# Substitutions in a minibinder against a DUF3768 protein

The target is a DUF3768 domain-containing protein from Alphaproteobacteria.

Target sequence: MLTLVVTTRDRVRTLNDQLRQQQTGGTIVTTPGVRALGAAAVAATLRAIAAFDDFGAYNDPFDEHEFGSVVIEGQTVWFKVEAYDLDLRWHSPDPADPAVTHRIMTLMLPREY

Starting binder sequence: NKGAEMVFKAFVELARKGKADESAIKTAEELMNRYKNLSLEEIALLMSLIKKHLEEFLENPDVSEEDKDFFGILSYHANDVVERVEREKIAAMQ

Backbone model:
Amino acid sequence: MLTLVVTTRDRVRTLNDQLRQQQTGGTIVTTPGVRALGAAAVAATLRAIAAFDDFGAYNDPFDEHEFGSVVIEGQTVWFKVEAYDLDLRWHSPDPADPAVTHRIMTLMLPREY
Amino acid sequence: NKGAEMVFKAFVELARKGKADESAIKTAEELMNRYKNLSLEEIALLMSLIKKHLEEFLENPDVSEEDKDFFGILSYHANDVVERVEREKIAAMQ
């Protein structure tokens, strides 16, 4: 049997899900607009992001689960997971390898993007 | 390239749903029909043009909140395709 190939995309998706769902394997940051919603709203947003499963063709075209949009009390909030090198200077040389990647999930308002 | 095709198809679908004029819809359909033959450079250029068009559309204060969500997300992904294509070009150079 040919070896089952786990693509870089599958590995990246798993690591993005880990940060999103378990809040581990990276750093979570919020923008001023998101913080201004208040601590309770930020907590609710994080719960909605962890439960988010509406990944589809136009909102997750690469099947990496790196971006999504939730609505909390009428306010749209985006989450975006980015894989940087360890110096936070460039895109990670291998986003599927946590040893060379600083993974950051940012919560932001669409107007702040 | 599958991501770029999905963004392109979503743009065409949402442009028709979002009331883009007939000229814009026809142009997007023609580009979609030729998409499979485009080079990485042409894909990146096309995604950049889509992003610019969406950003200009989104500046209109009459755009509904629903359309802001759809076209905002689409604009994000068009830019992301540009970035991914640029990374592929660099990787191919070794």

All structures and outcomes described here are computed predictions, and none has been checked by experiment.

## Trial 1: M6Y and D69Y

Would M6Y with D69Y likely compromise the binder's hold on the target?

Prediction: Yes, the hold would probably weaken. In the starting design, binder Met6 rests against target Pro61, and binder Asp69 hydrogen-bonds to target Thr76. With tyrosines at both positions, no reliable bound arrangement emerges, perhaps because a bulky ring fits poorly. The starting design remains the parent sequence, on which the next trial builds.

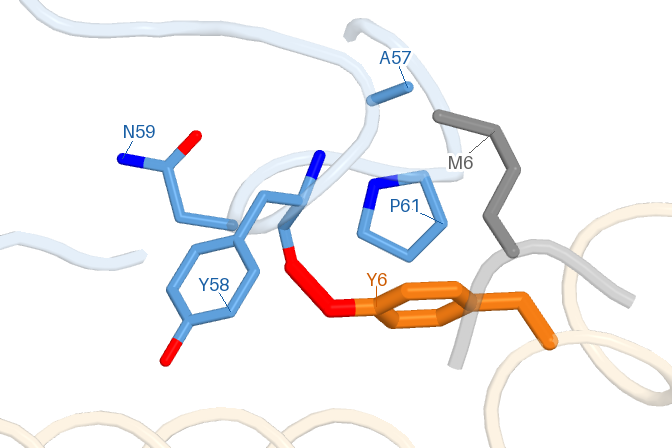
M6Y near target Tyr58 and Pro61, with the old side chain gray, the new one orange and target residues blue. In every panel, a dashed line is a polar contact in that particular model; the text follows the consensus of the predictions, so the two can differ.

## Trial 2: R84L and R87L

Do R84L and R87L hurt binding?

Prediction: Yes, predicted binding suffers greatly. Binder Arg84 lies against target Phe62 and forms salt bridges with target Glu64 and Glu66, while binder Arg87 leans on target His91. The variant cannot be placed with confidence. Leucine cannot pair with glutamate, so lost charge may contribute.

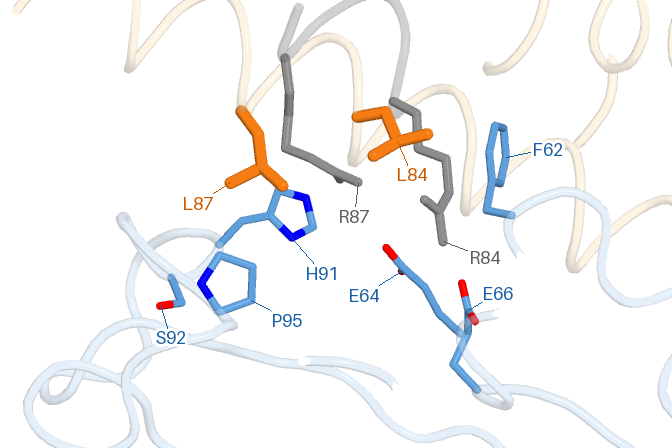
R84L and R87L beside target Phe62, Glu64, Glu66 and His91.

## Trial 3: D80F and R87E

How does the D80F/R87E variant stack up against the parent sequence?

Prediction: Behind it in modelled binding. Replacing binder Asp80 removes a negative charge near target Glu66, which might seem helpful, but the other substitution reverses the charge beside target His91. The variant's placement is uncertain, and neither change can be blamed alone.

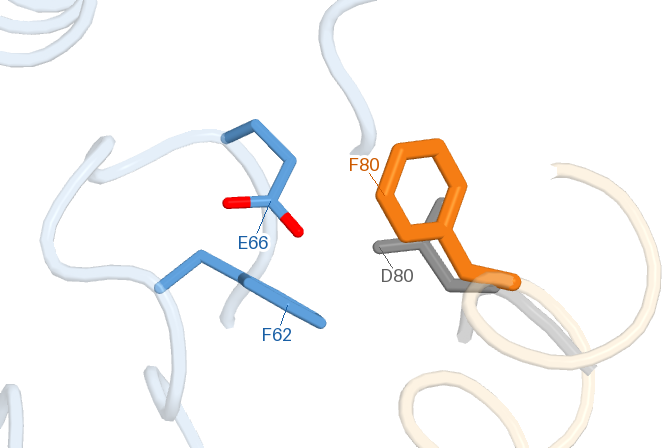
D80F near target Phe62 and Glu66, with the variant laid onto the earlier design's pose.

## Trial 4: M6K and H53L

Is the M6K/H53L variant predicted to improve on the parent sequence?

Prediction: Yes, by a wide margin. Binder Met6 lies on target Pro61, whereas Lys6 only grazes target Ala57 and Tyr58. Binder position 53, in helix 3, makes no lasting contact with either side chain. Elsewhere, binder Asn1 now meets target Phe62, and binder Leu74 meets target Tyr58, suggesting that the binder settles differently against this loop. Both substitutions are carried forward.

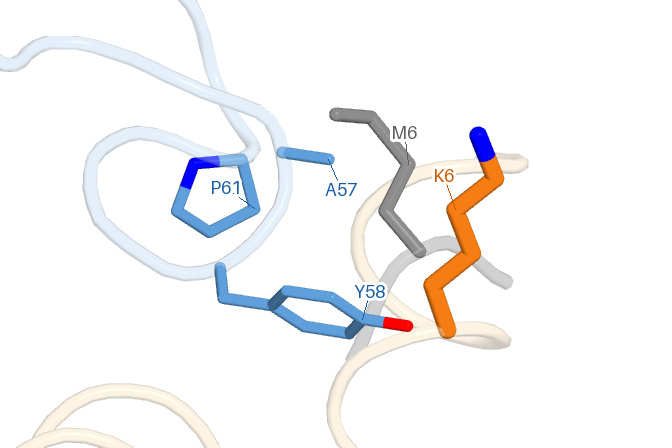
M6K beside target Ala57, Tyr58 and Pro61.

## Trial 5: K6T and R87E

Would K6T with R87E likely loosen the binder's hold?

Prediction: Yes, a much weaker hold is expected. Binder Thr6 sits against target Tyr58, which lysine only brushes, and binder Glu87 keeps the contact with target His91 while adding a hydrogen bond. These contacts do not explain the loss. Both substitutions remove a positive charge, which may matter near the target's acidic residues.

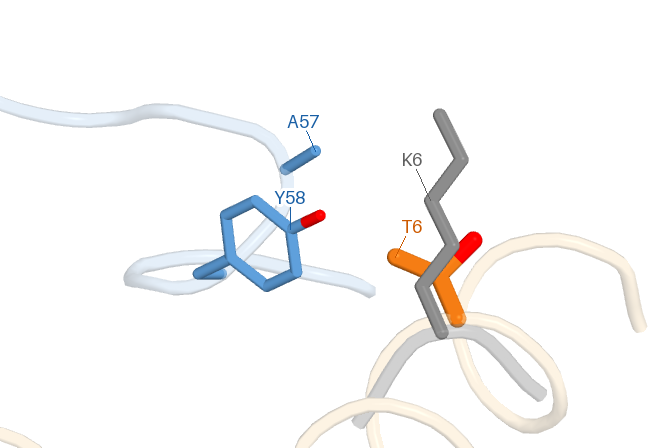
K6T next to target Ala57 and Tyr58.

## Trial 6: F70L and R84H

Does combining F70L and R84H hurt binding?

Prediction: Yes, computed binding falls sharply. In the parent sequence, binder Phe70 contacts target Tyr58, and binder Arg84 pairs with target Glu64 and Glu66. The variant has no dependable pose. Histidine is shorter than arginine and mostly neutral, so it plausibly cannot sustain those salt bridges.

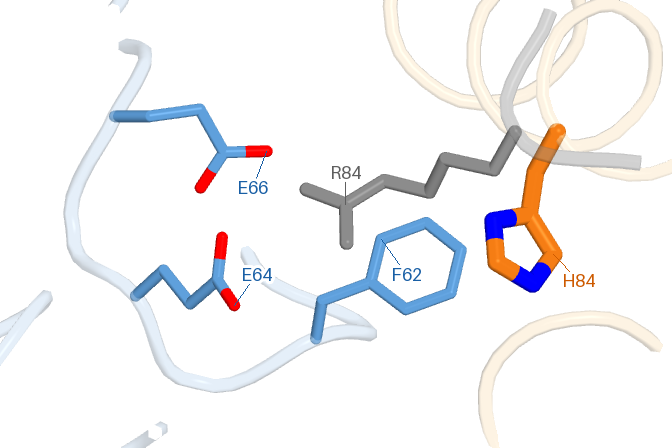
R84H among target Phe62, Glu64 and Glu66.

## Trial 7: L74I and R87K

How does the L74I/R87K variant compare with the parent sequence?

Prediction: Far behind it in expected binding. Binder Ile74 still touches target Tyr58, as leucine does, and binder Lys87 still touches target His91, as arginine does. Both substitutions conserve the general chemistry, and the contacts offer no explanation for so large a drop.

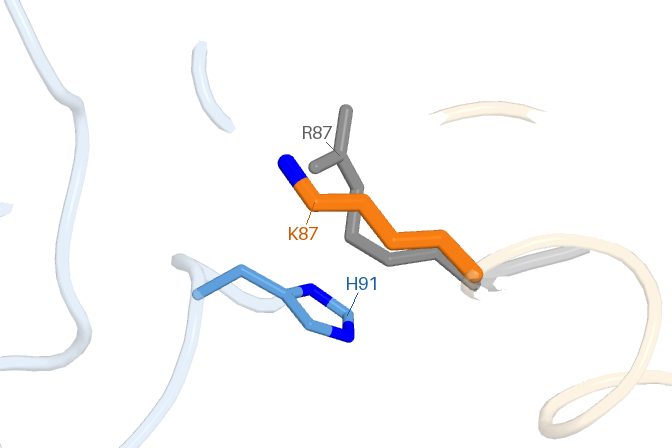
R87K beside target His91.

## Trial 8: E59D and G72F

Are E59D and G72F together predicted to be an improvement?

Prediction: No, a step backward. Binder position 59 has no steady contact before or after. Binder Gly72 scarcely reaches target Trp78, while Phe72 lies against target Trp78, Pro110 and Tyr113. Binder Arg87 gains a hydrogen bond to target His91, but binder Ile73 leaves target Ser69. The large ring may shift helix 4 as it fills the space.

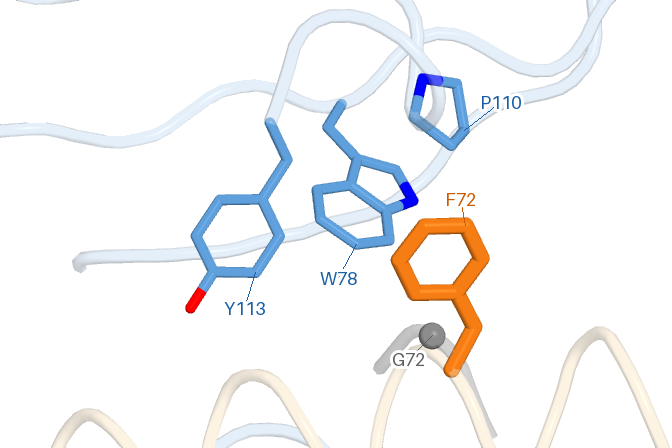
G72F with target Trp78, Pro110 and Tyr113.

## Trial 9: N1L and D69S

Would N1L with D69S likely compromise the hold on the target?

Prediction: Yes, the modelled hold weakens. Binder Leu1 meets target Phe62 just as asparagine does, so the more hydrophobic side chain finds no new partner. Binder Ser69 loses aspartate's faint contact with target Thr76. These small differences leave the cause unclear.

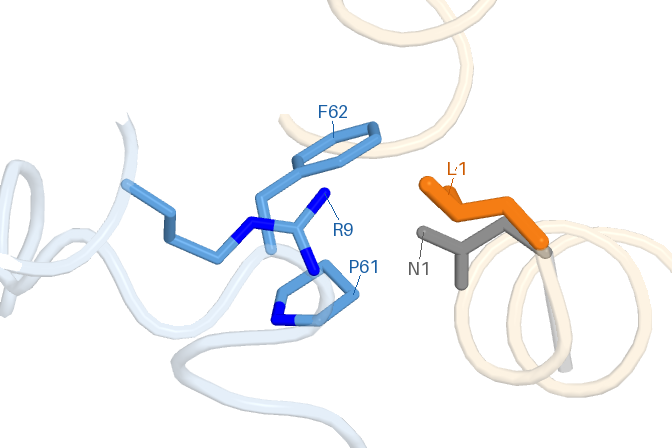
N1L near target Arg9, Pro61 and Phe62.

## Trial 10: G72L and H77S

Do G72L and H77S hurt binding?

Prediction: No, they help predicted binding. Binder Leu72 sets a hydrophobic side chain against target Trp78, which glycine hardly reaches. Binder His77 hydrogen-bonds to the backbone of target Asn59; the smaller Ser77 bonds to that of target Tyr58 instead, still touching target Pro61 but releasing Asn59 and Phe67.

Binder Lys6, Val7 and Leu54 gain packing against target Ala57, Tyr58 and Tyr113, respectively. Binder Ile73 loses target Ser69, and binder Asn79 loses its hydrogen bond to target Tyr113. The pair may let the target loop nestle closer to helix 1. Both substitutions join the parent sequence.

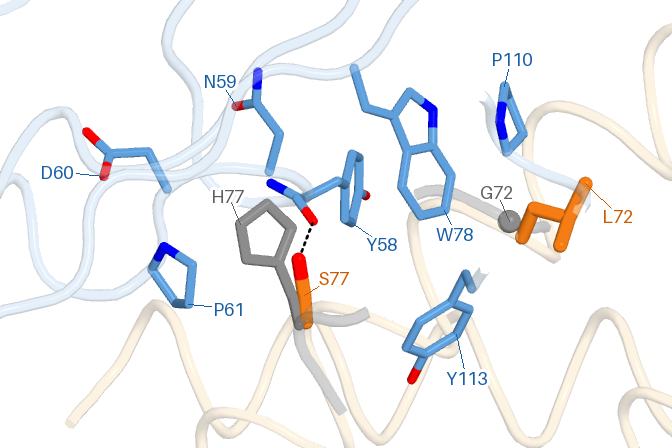
H77S and G72L with target Tyr58, Asn59, Pro61 and Trp78.

## Trial 11: N1I and R87N

Where does the N1I/R87N variant stand against the parent sequence?

Prediction: Far behind it in computed binding. Binder Asn1 rests on target Phe62, but Ile1 only skims that ring and target Pro61. Binder Asn87 keeps arginine's contact with target His91 and hydrogen-bonds to it. Looser terminal packing or the loss of arginine could be responsible.

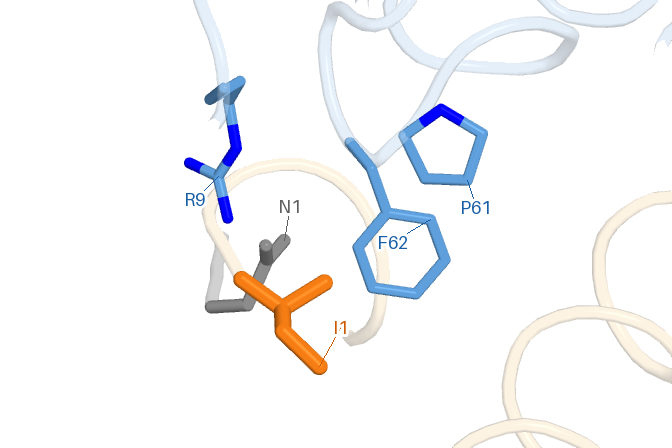
N1I near target Arg9, Pro61 and Phe62.

## Trial 12: V7D and A10I

Is the V7D/A10I variant predicted to be an improvement?

Prediction: No, a large step backward. In helix 1, binder Val7 touches target Tyr58 and Pro61, and binder Ala10 also meets that tyrosine. No trustworthy complex emerges for the variant. Burying aspartate against these rings could be costly, and isoleucine may crowd the space that alanine occupies.

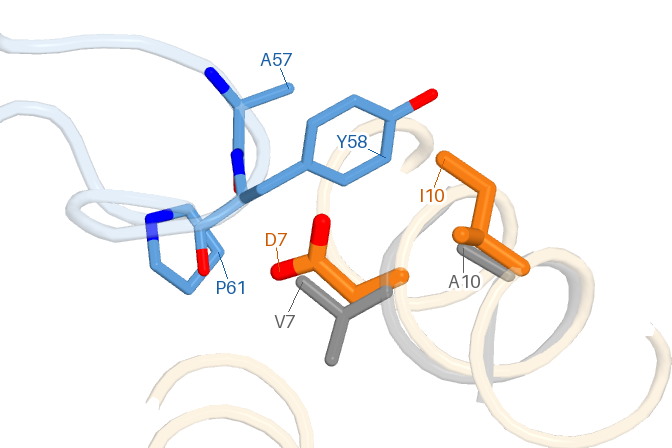
V7D and A10I near target Tyr58 and Pro61, with the variant laid onto the earlier design's pose.

## Trial 13: V7M and V81E

Would V7M with V81E likely weaken the binder's hold?

Prediction: Yes, a severe weakening is expected. Binder Val7 and Val81 supply compact nonpolar surfaces, the former to target Tyr58 and Pro61, the latter to target Phe62. How the variant would sit is uncertain. Methionine may be too long, and glutamate may suit neither the phenylalanine nor its acidic neighbors.

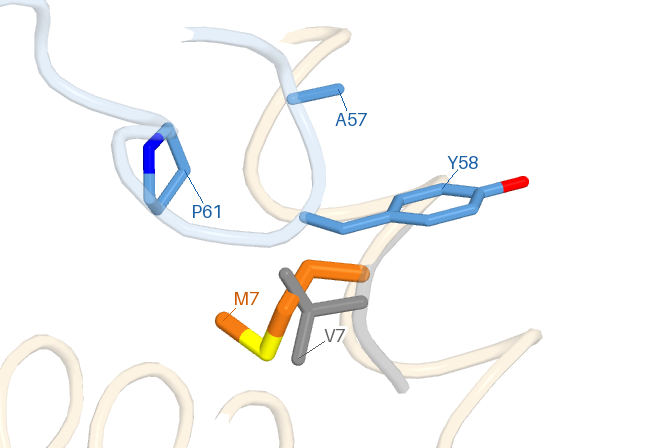
V7M beside target Ala57, Tyr58 and Pro61.

## Trial 14: V7W and V81F

Does pairing V7W with V81F hurt binding?

Prediction: Yes, modelled binding is much poorer. Binder Trp7 retains target Tyr58 and Pro61 as partners, and binder Phe81 retains target Phe62. However, binder Asn1 loses target Phe62, and binder Leu54 loses target Tyr113. One or both large rings may wedge the surfaces apart where valine lets them close.

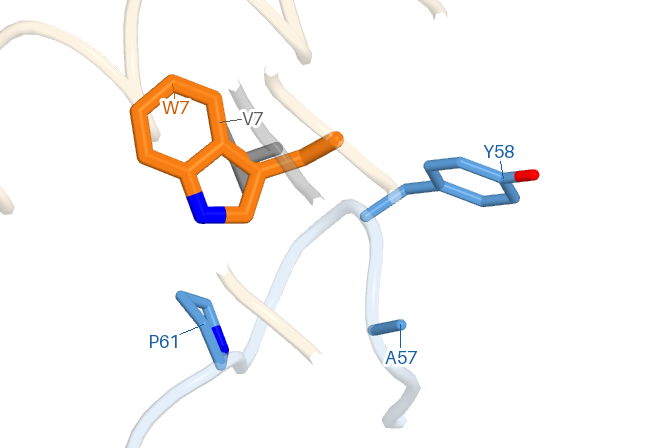
V7W beside target Ala57, Tyr58 and Pro61.

## Trial 15: F70A and I73L

How does the F70A/I73L variant stack up against the parent sequence?

Prediction: Roughly level in predicted binding. Trimming binder Phe70 to alanine removes its contact with target Tyr58, but binder Leu73 reaches that tyrosine while keeping isoleucine's contacts with target Asn59 and Phe67. Binder Leu72 also picks up target Pro110. The gains may offset the loss, and the parent sequence stays as it is.

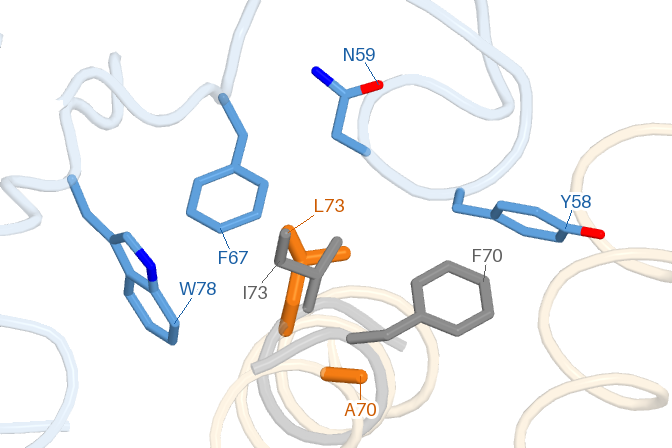
I73L and F70A with target Tyr58, Asn59 and Phe67.

## Trial 16: L72Q, Y76W and V85E

Are L72Q, Y76W and V85E predicted to improve on the parent sequence?

Prediction: No, they set it back. Binder Gln72 keeps leucine's contact with target Trp78 and adds a hydrogen bond to the backbone of target Pro110. Binder Tyr76 spans target Phe67, Trp78, Lys80 and Tyr113, whereas Trp76 trades target Trp78 and Lys80 for Glu66. Binder position 85 makes no steady contact either way. A poorer aromatic fit is plausible, though not isolated here.

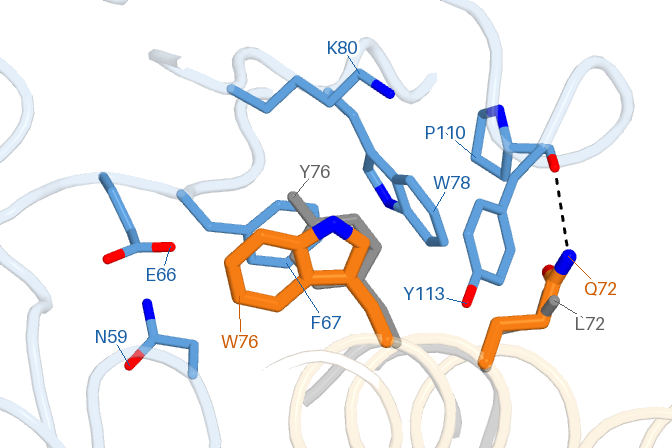
Y76W and L72Q among target Phe67, Trp78, Lys80, Pro110 and Tyr113.

## Trial 17: G3A, A4V and D80K

Would G3A, A4V and D80K likely compromise the binder's hold?

Prediction: Unlikely; the hold is expected to tighten. Binder Gly3 and Ala4 only brush the target loop, while the slightly larger Ala3 sits against target Ala57 and Pro61, and binder Val4 against target Phe62. Binder Lys80 replaces a likely repulsion from target Glu66 with a salt bridge to target Glu82.

Binder Asn1 exchanges target Phe62 for a hydrogen bond to the backbone of target Pro61, and binder Arg84 loses its bridge to target Glu66. Snugger packing and better charge pairing may both contribute. All three substitutions are kept.

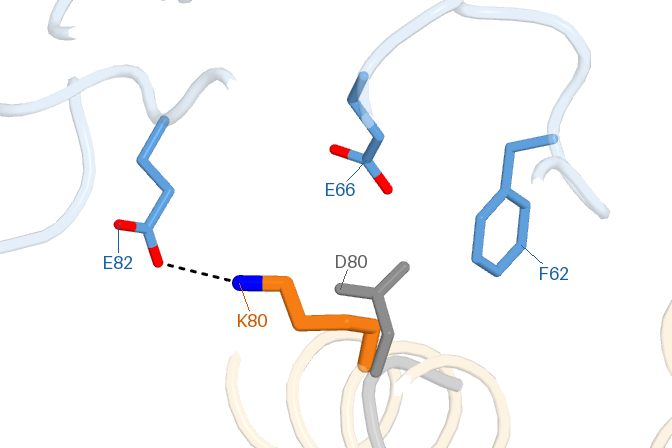
D80K with target Phe62, Glu66 and Glu82.

## Trial 18: R84E and R87S

Do R84E and R87S hurt binding?

Prediction: Yes, computed binding declines. Binder Glu84 stays on target Phe62 but pairs with target Arg9, where arginine pairs with target Glu64. Binder Ser87 loses the packing and hydrogen bond to target His91. Binder Asn1 and Val7 lose their links to target Pro61, and binder Lys80 its bridge to target Glu82. The new salt bridge apparently cannot repay these losses.

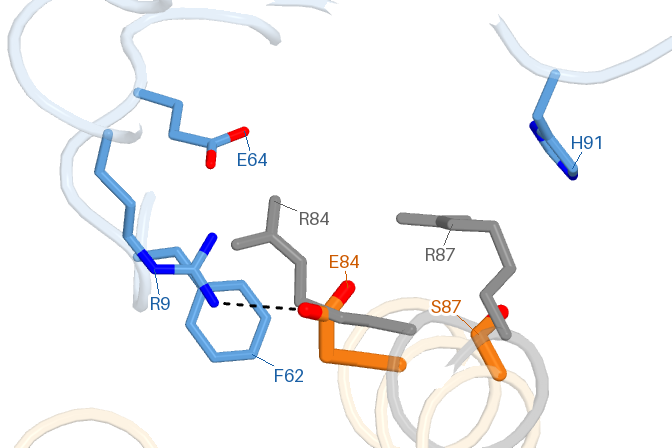
R84E and R87S with target Arg9, Phe62, Glu64 and His91.

## What does this target want from a binder?

The best design comes from trial 17 and is predicted to bind far better than the start, with a confidently modelled interface. It carries G3A, A4V, M6K, H53L, G72L, H77S and D80K.

Final binder sequence: NKAVEKVFKAFVELARKGKADESAIKTAEELMNRYKNLSLEEIALLMSLIKKLLEEFLENPDVSEEDKDFFLILSYSANKVVERVEREKIAAMQ

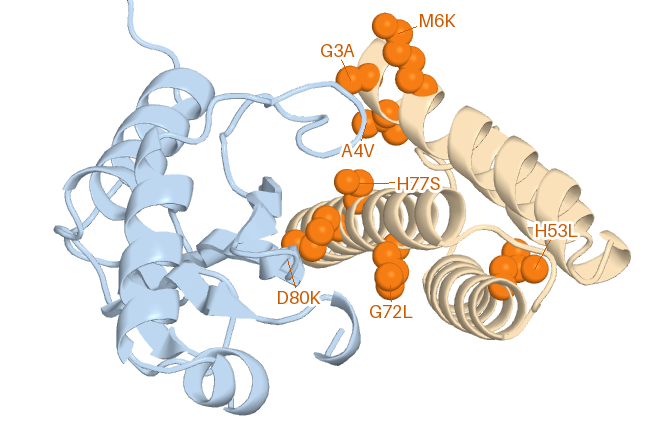
The whole final complex, with the target pale blue, the binder pale orange and side chains that differ from the start as orange spheres.

Because substitutions come in groups, preferences at single positions are inferences. Around the target loop from Ala57 to Phe62, the predictions favor compact nonpolar binder residues (Ala3, Val4, Val7, Ala10 and Val81), alongside Leu74 and Lys6, with binder Asn1 and Ser77 hydrogen-bonding to the loop's backbone.

Against target Phe67, Trp78 and Tyr113, they favor binder Tyr76 supported by aliphatic Leu54, Leu72 and Ile73. Binder Phe70 appears dispensable when position 73 is leucine. Farther along helix 4, they favor positive charge: binder Lys80 for target Glu82, Arg84 for target Glu64 and Arg87 for target His91.

The predictions argue against bulky or acidic residues at binder positions 7 and 81, and every variant that replaces binder Arg84 or Arg87 fares worse, even when it gains a hydrogen bond or a new salt bridge.